Designing a minibinder against bleomycin resistance protein

The target was bleomycin resistance protein: MNASRMNPILPVSDLPHVVAVLTSILGRRATFVDGERWAQFDLGGGRLALAAGGAAEDGPALAVKVSRLDATVARLRADGYRVGDTGRGPHERSATVTVDGATGWSVVLYEPLEP

The starting minibinder was: MEREEARELVRDFLESVKEDGFPPAFAYPTPGGLEYMRELFRALGLSDEVSREFAAVSKDPRRVIEFLEAVLEAVEN

Predicted structure:
């Protein structure tokens, strides 16, 4: 099993407001809030992320956790899909799949780095 | 906030880190995220020393997992 989680990432302009609206809808508080730049709600085995400011610049995304990032990227490219260069953050490697360029959202494949 | 709510939030965050690691925003912890956790720890009746200790480990998901497990064990009673 290559993929284990799907985590939507929604850009927002007013993080405190959106957190308050979602808190009212869901009947629970955000799992974590990092100032006015990020918040998350964890429900049903998934994580909804709200990104603001610089974190929002990549637009809407669906983050998908994969166990074999390089193999997944190679398979997608062999099947004819456009996948950007593999990037490396402090805690994960990732690659962005262009799914629907007209709507401006993407799939971000990520693989946590080994400790 | 209520103690039981704070305990549930800490547990949910712990499970989130175990499943997904850190979100990208957590790769460089800010005072806002540390303050959010401080509020949870204070609601659990824990001193500000716990918040300082969390800040010291906050950049390493494995250490965060171990830390939060210890916090939950300490407040189980």

All structures and binding outcomes described here were predicted computationally rather than measured.

The first design carried the replacements L9Q/P24L. Binder L9, in helix 1, rested against target R29, and P24, in the following loop, against target W38. The pair was predicted to reduce affinity, so the start remained the working design. Q9 still reached R29, but L24 found no steady partner, and binder D12 lost its salt bridge to target R28. Losing proline's rigidity may have loosened the loop, though either replacement could have been responsible.

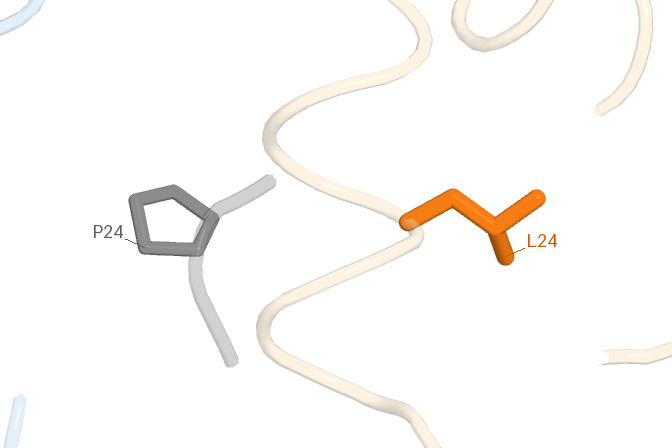
P24L, with the old binder overlaid on the new pose, old side chain gray and new orange; target residues, blue elsewhere, are too distant to appear. Each close-up shows one of several predicted models, with close polar atoms joined by dashes; the text follows the consensus of the predictions, so the two can differ.

Next came D20Q/G33R. Binder D20, in helix 1, formed a salt bridge with target R5 and hydrogen bonds with N7 and Y110, while binder G33, in helix 2, made a backbone hydrogen bond to target D34. Binding was expected to be far weaker than the working design's. No reliable bound arrangement emerged, so contacts could not explain the result.

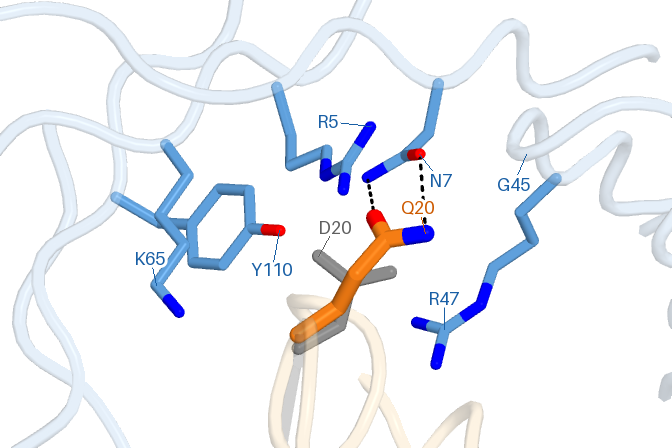
D20Q, with target R5, N7, R47, K65 and Y110.

F26G removed a binder loop ring that only grazed target R37 and H91. With it in place, the binder roughly matched the working design in predicted binding, and it was not kept. G26 just brushed target P90. The ring apparently contributed little in this pose.

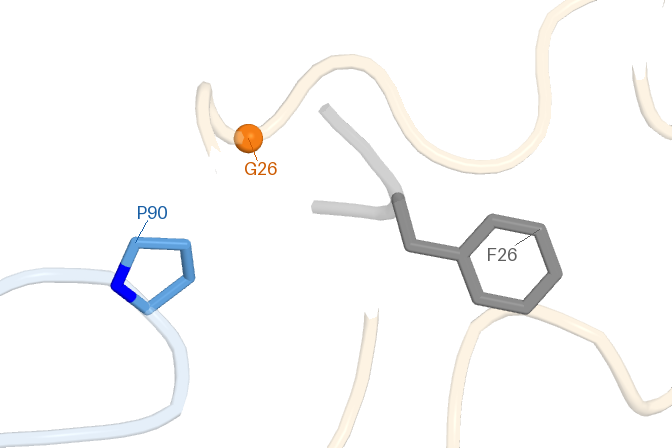
F26G near target P90, with the old binder overlaid.

In S16E/G33L, the binder's helix 1 serine had hydrogen-bonded to target Q40 and D42, and its glycine to target D34. Predicted affinity came out far behind the working design's. The binder could not be placed with confidence. Glutamate might have been repelled by D42, or leucine might have crowded D34, but there were no dependable contacts to check.

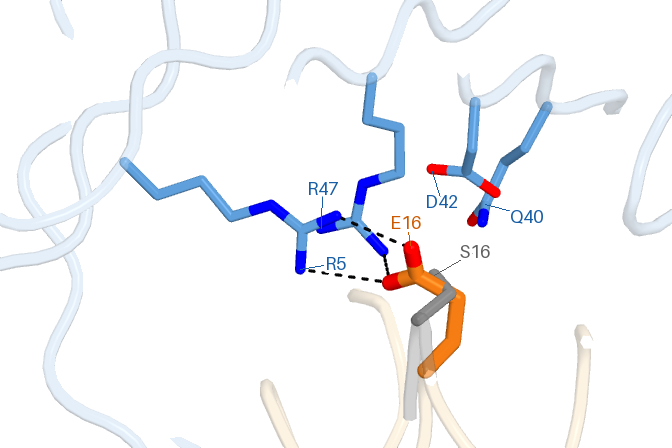
S16E, with target R5, Q40, D42 and R47.

P23Y replaced a binder loop proline that lay against target W38. The predictions ranked it above the working design as a binder, and it was carried forward. Y23 packed against target E92 and Y110 and made a backbone hydrogen bond to R47, while binder D20 gained a salt bridge to target K65. The larger ring and freer backbone probably let the loop fit more of the target's sheet.

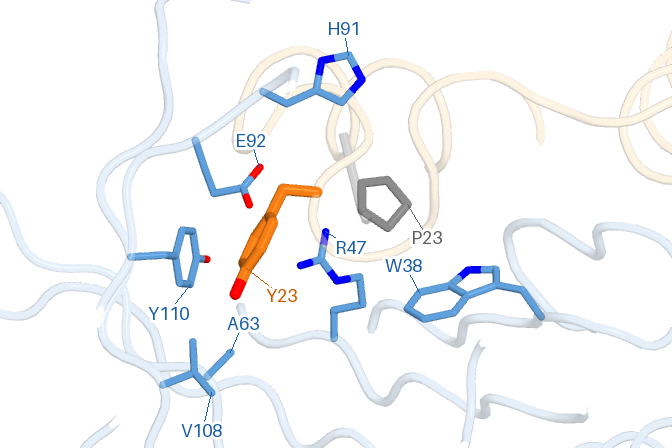
P23Y, with target W38, R47, E92 and Y110.

F26Y/E35R followed. Binder F26 now touched target F32 and made a backbone hydrogen bond to H91; binder E35, in helix 2, had no lasting target contact. The modelled interface bound better, and both replacements joined the working design. Y26 lay against target A55, while R35 still had no partner. These contacts did not clearly explain the gain, and neither replacement was tested alone.

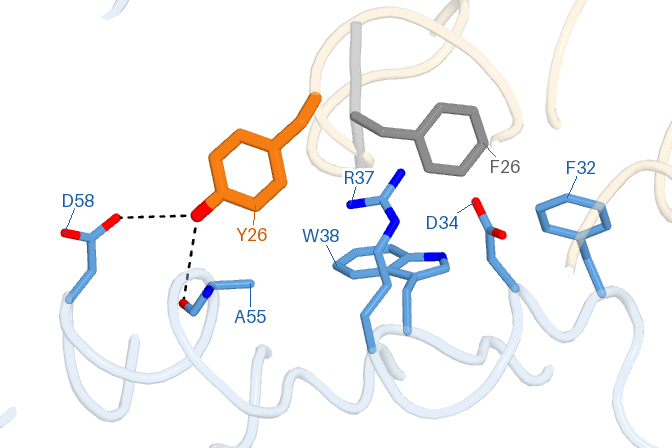
F26Y, with target F32, D34, W38 and A55.

M1W/Y23E changed the binder's first residue, which touched target R29, and the tyrosine lying against target E92 and Y110. The prediction was a large loss of affinity. W1 kept the R29 contact, and E23 met target W38 and A49 and formed a salt bridge with R47. Binder D20 lost its own bridge to R47, so the two carboxylates may have competed for that arginine.

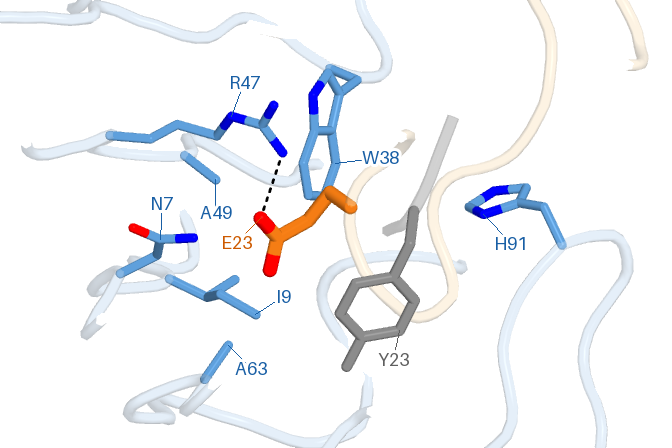
Y23E, with target W38, R47 and A49.

D20A removed a binder carboxylate that bridged to target R5, R47 and K65 and hydrogen-bonded to Y110. Expected binding was much weaker than the working design's. Alanine still touched R5 and made a backbone hydrogen bond to Y110, but the salt bridges were gone. As a lone replacement, this was good evidence that the basic cluster favored a negative charge here.

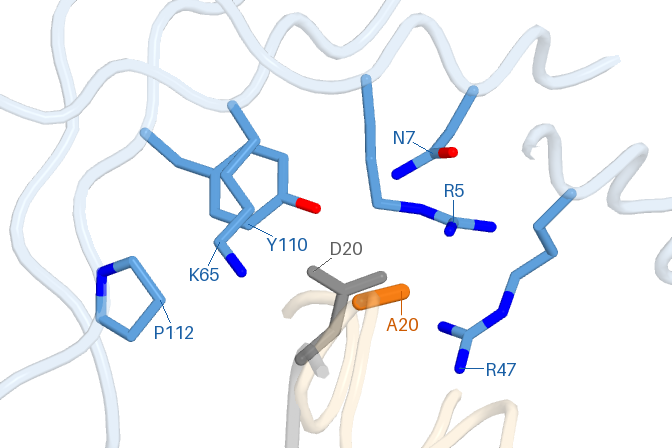
D20A, with target R5, R47, K65 and Y110.

D20Q/R35N changed the same salt-bridging aspartate, along with a binder arginine that had no steady partner. In the predictions, this binder underperformed the working design by a wide margin. Q20 hydrogen-bonded to target N7 and Y110 and touched R5 and R47, while N35 stayed uninvolved. Neutral hydrogen bonds apparently could not stand in for the charge.

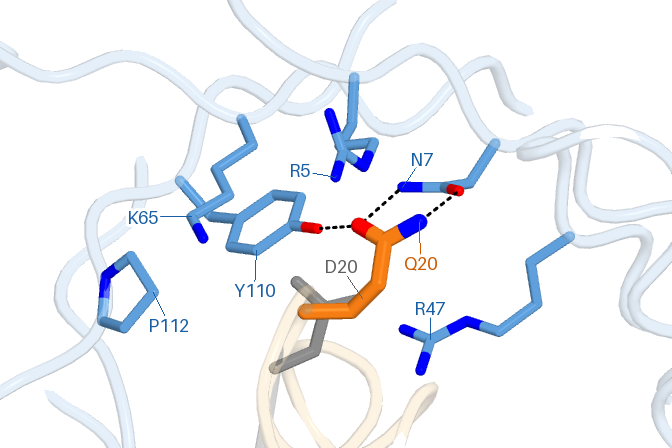
D20Q, with target R5, N7, R47 and Y110.

A25L/F67V altered a binder loop alanine touching target W38 and a helix 4 phenylalanine with no stable target contact. The design was predicted to rank above the working design as a binder, and both replacements were kept. L25 reached target I9 and V108, while V67 remained off the interface. Leucine meeting these aliphatic strand residues was the likeliest benefit, although an indirect effect of F67V could not be excluded.

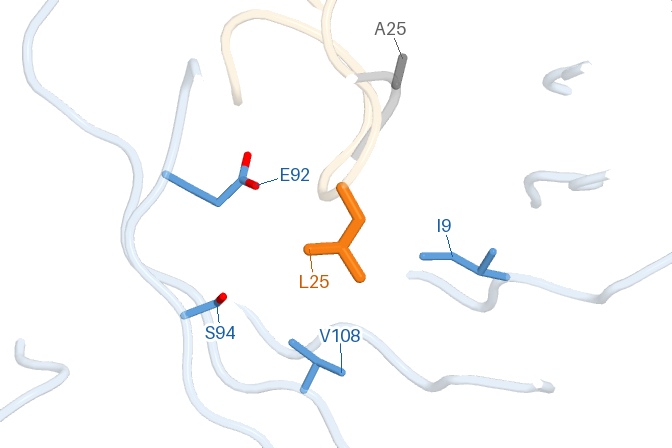
A25L, with the old binder overlaid, near target I9, E92, S94 and V108.

In L9M/E19K, binder L9 had touched target R29, and E19, also in helix 1, had formed salt bridges with target R5 and K65. The computed interface bound far worse than the working design's. M9 preserved its packing, but K19 retained only a backbone hydrogen bond to K65. Putting a positive charge beside basic residues was the more plausible cause.

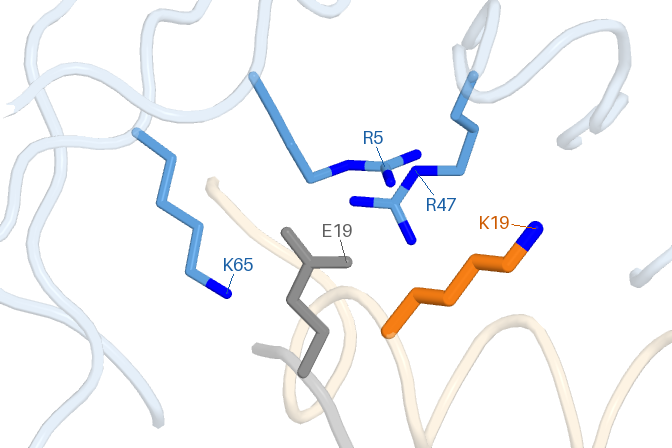
E19K, with target R5, R47 and K65.

L9Y/L25V replaced the binder leucines that touched target R29 and target I9 and V108, respectively. The pair was predicted to be strongly affinity-reducing. Y9 still met R29, but V25 lost steady contact, perhaps because valine was too short. Binder M1 and E5 also came away from R29, so the bulky tyrosine may have contributed.

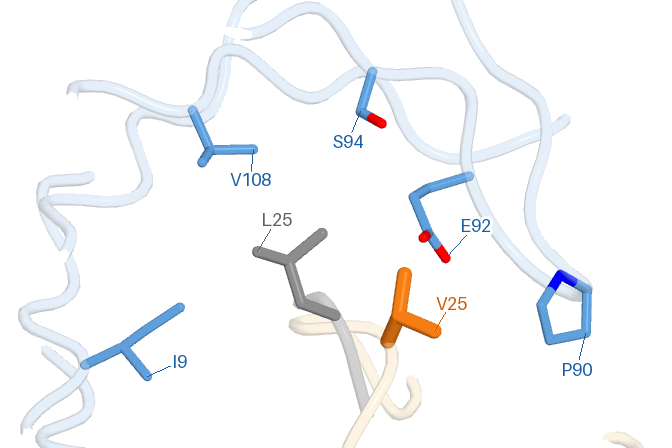
L25V, with target I9, E92 and V108.

Y23P/P24S changed neighboring binder loop residues. In the working design, Y23 now sat among target N7, I9, W38, Q40, R47, L48 and A49, hydrogen-bonding to the backbone of P8, R47 and A49. Binder P24 touched target N7, A63 and Y110. Binding was expected to be far weaker than the working design's. P23 reached only Q40, and S24 merely skimmed target W38 and E92, suggesting that the loop had vacated its pocket.

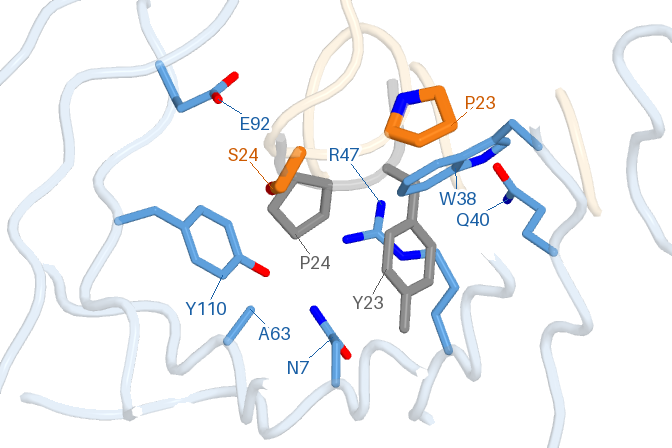
Y23P/P24S, with target N7, W38, Q40, R47 and Y110.

In D20I/A27G, the binder aspartate had paired with target R47 and K65, and the loop alanine had made a backbone hydrogen bond to target H91. With these in place, predicted binding fell far short of the working design's. G27 kept its bond, while I20 packed against target R5, N7, G46 and R47 without salt bridges. Hydrophobic bulk seemed another poor substitute for charge.

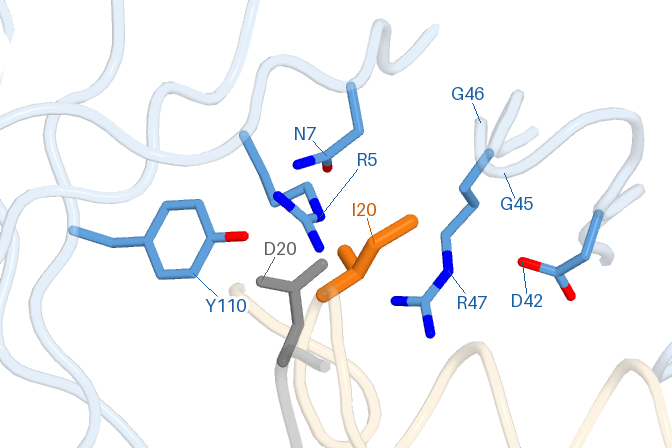
D20I, with the old binder overlaid, near target R5, N7, G46 and R47.

Y23P/Y26K replaced the binder's pocket tyrosine and Y26, which by now lay against target F32, D34 and W38 and hydrogen-bonded to D34. Computed affinity came out far behind the working design's. P23 touched only target W38 and R47; K26 gained a salt bridge to D34 but lost F32. The new ion pair apparently could not offset the missing aromatic packing.

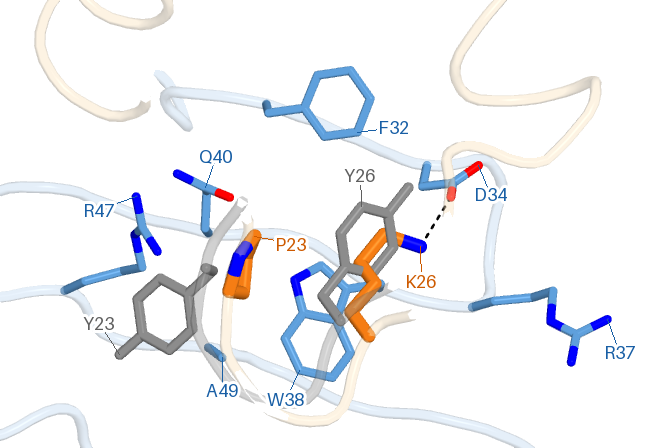
Y23P/Y26K, with target F32, D34, W38 and R47.

Y23P alone returned the binder's pocket-filling tyrosine to the original proline. The predictions placed it far below the working design as a binder. P23 touched only target W38, and the hydrogen bonds to the target backbone disappeared. Losing the tyrosine was thus enough for a large drop, probably because proline had neither its reach nor its hydroxyl.

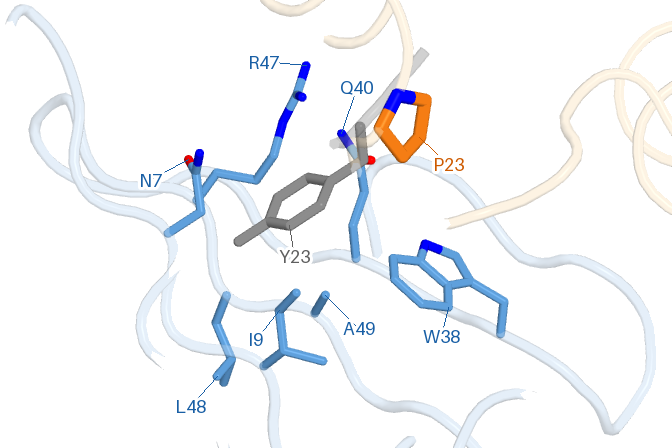
Y23P, with target N7, I9, W38, Q40, R47 and A49.

D12N neutralized a binder helix 1 aspartate that formed a salt bridge with target R28 but also sat against the like-charged target D42. The modelled interface bound much worse than the working design's. N12 only brushed target T31, and binder D20 lost its bridge to target R47. The attraction to R28 seemingly outweighed any repulsion from D42, and may have helped position the helix.

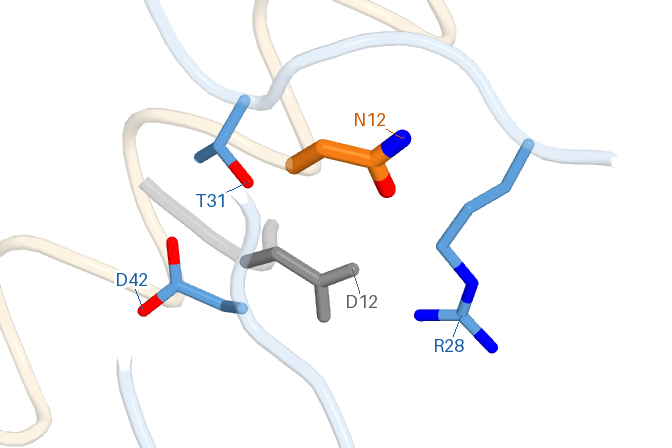
D12N, with target R28, T31 and D42.

Y23L/T30G changed the pocket tyrosine and a binder loop threonine that hydrogen-bonded to target D34 and touched R37. The predicted effect was reduced affinity. L23 contacted target W38, Q40 and R47 without tyrosine's hydrogen bonds, and G30 kept only its backbone bond to D34. Leucine probably filled the pocket only partly, though the lost threonine contacts could also have mattered.

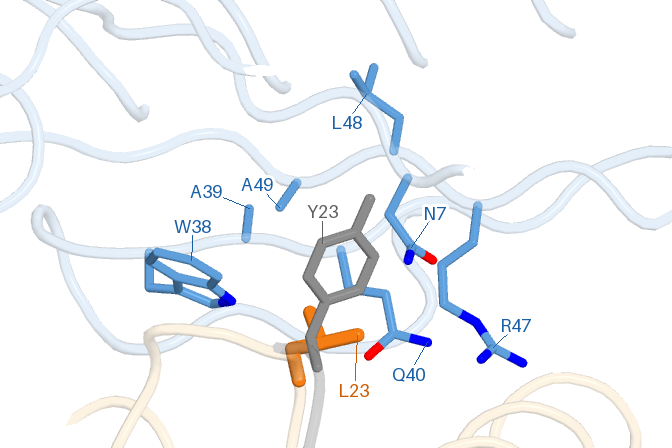
Y23L, with target W38, Q40, R47 and A49.

The best design overall carried P23Y/A25L/Y26 along with R35 and V67, which from the start is P23Y/A25L/F26Y/E35R/F67V. It had a confidently modelled interface and was predicted to bind far better than the starting design.

Its sequence was: MEREEARELVRDFLESVKEDGFYPLYAYPTPGGLRYMRELFRALGLSDEVSREFAAVSKDPRRVIEVLEAVLEAVEN

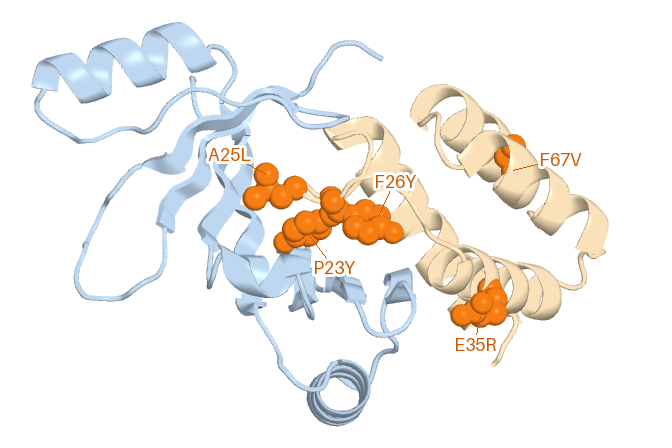
The final complex, target pale blue and binder pale orange, with side chains that differ from the start as orange spheres.

The predictions favored an acidic face on binder helix 1: D12 for target R28, E19 for target R5 and K65, and D20 for target R47, K65 and Y110. Single replacements supported keeping the charge at 12 and 20, while the evidence at 19 came from a pair. Every design that neutralized or reversed one of these charges fared far worse.

In the binder loop, the clearest preference was tyrosine at 23, filling the pocket by target I9, W38 and A49 and hydrogen-bonding to its backbone; designs with proline, glutamate or leucine there fell behind. Paired replacements suggested, less firmly, proline at 24, a hydrophobic side chain with leucine's reach at 25, tyrosine at 26 and threonine at 30. They also argued against large side chains at binder G33, beside target D34. Binder R35 and V67 were carried along without steady target contacts, and their own value remained unknown.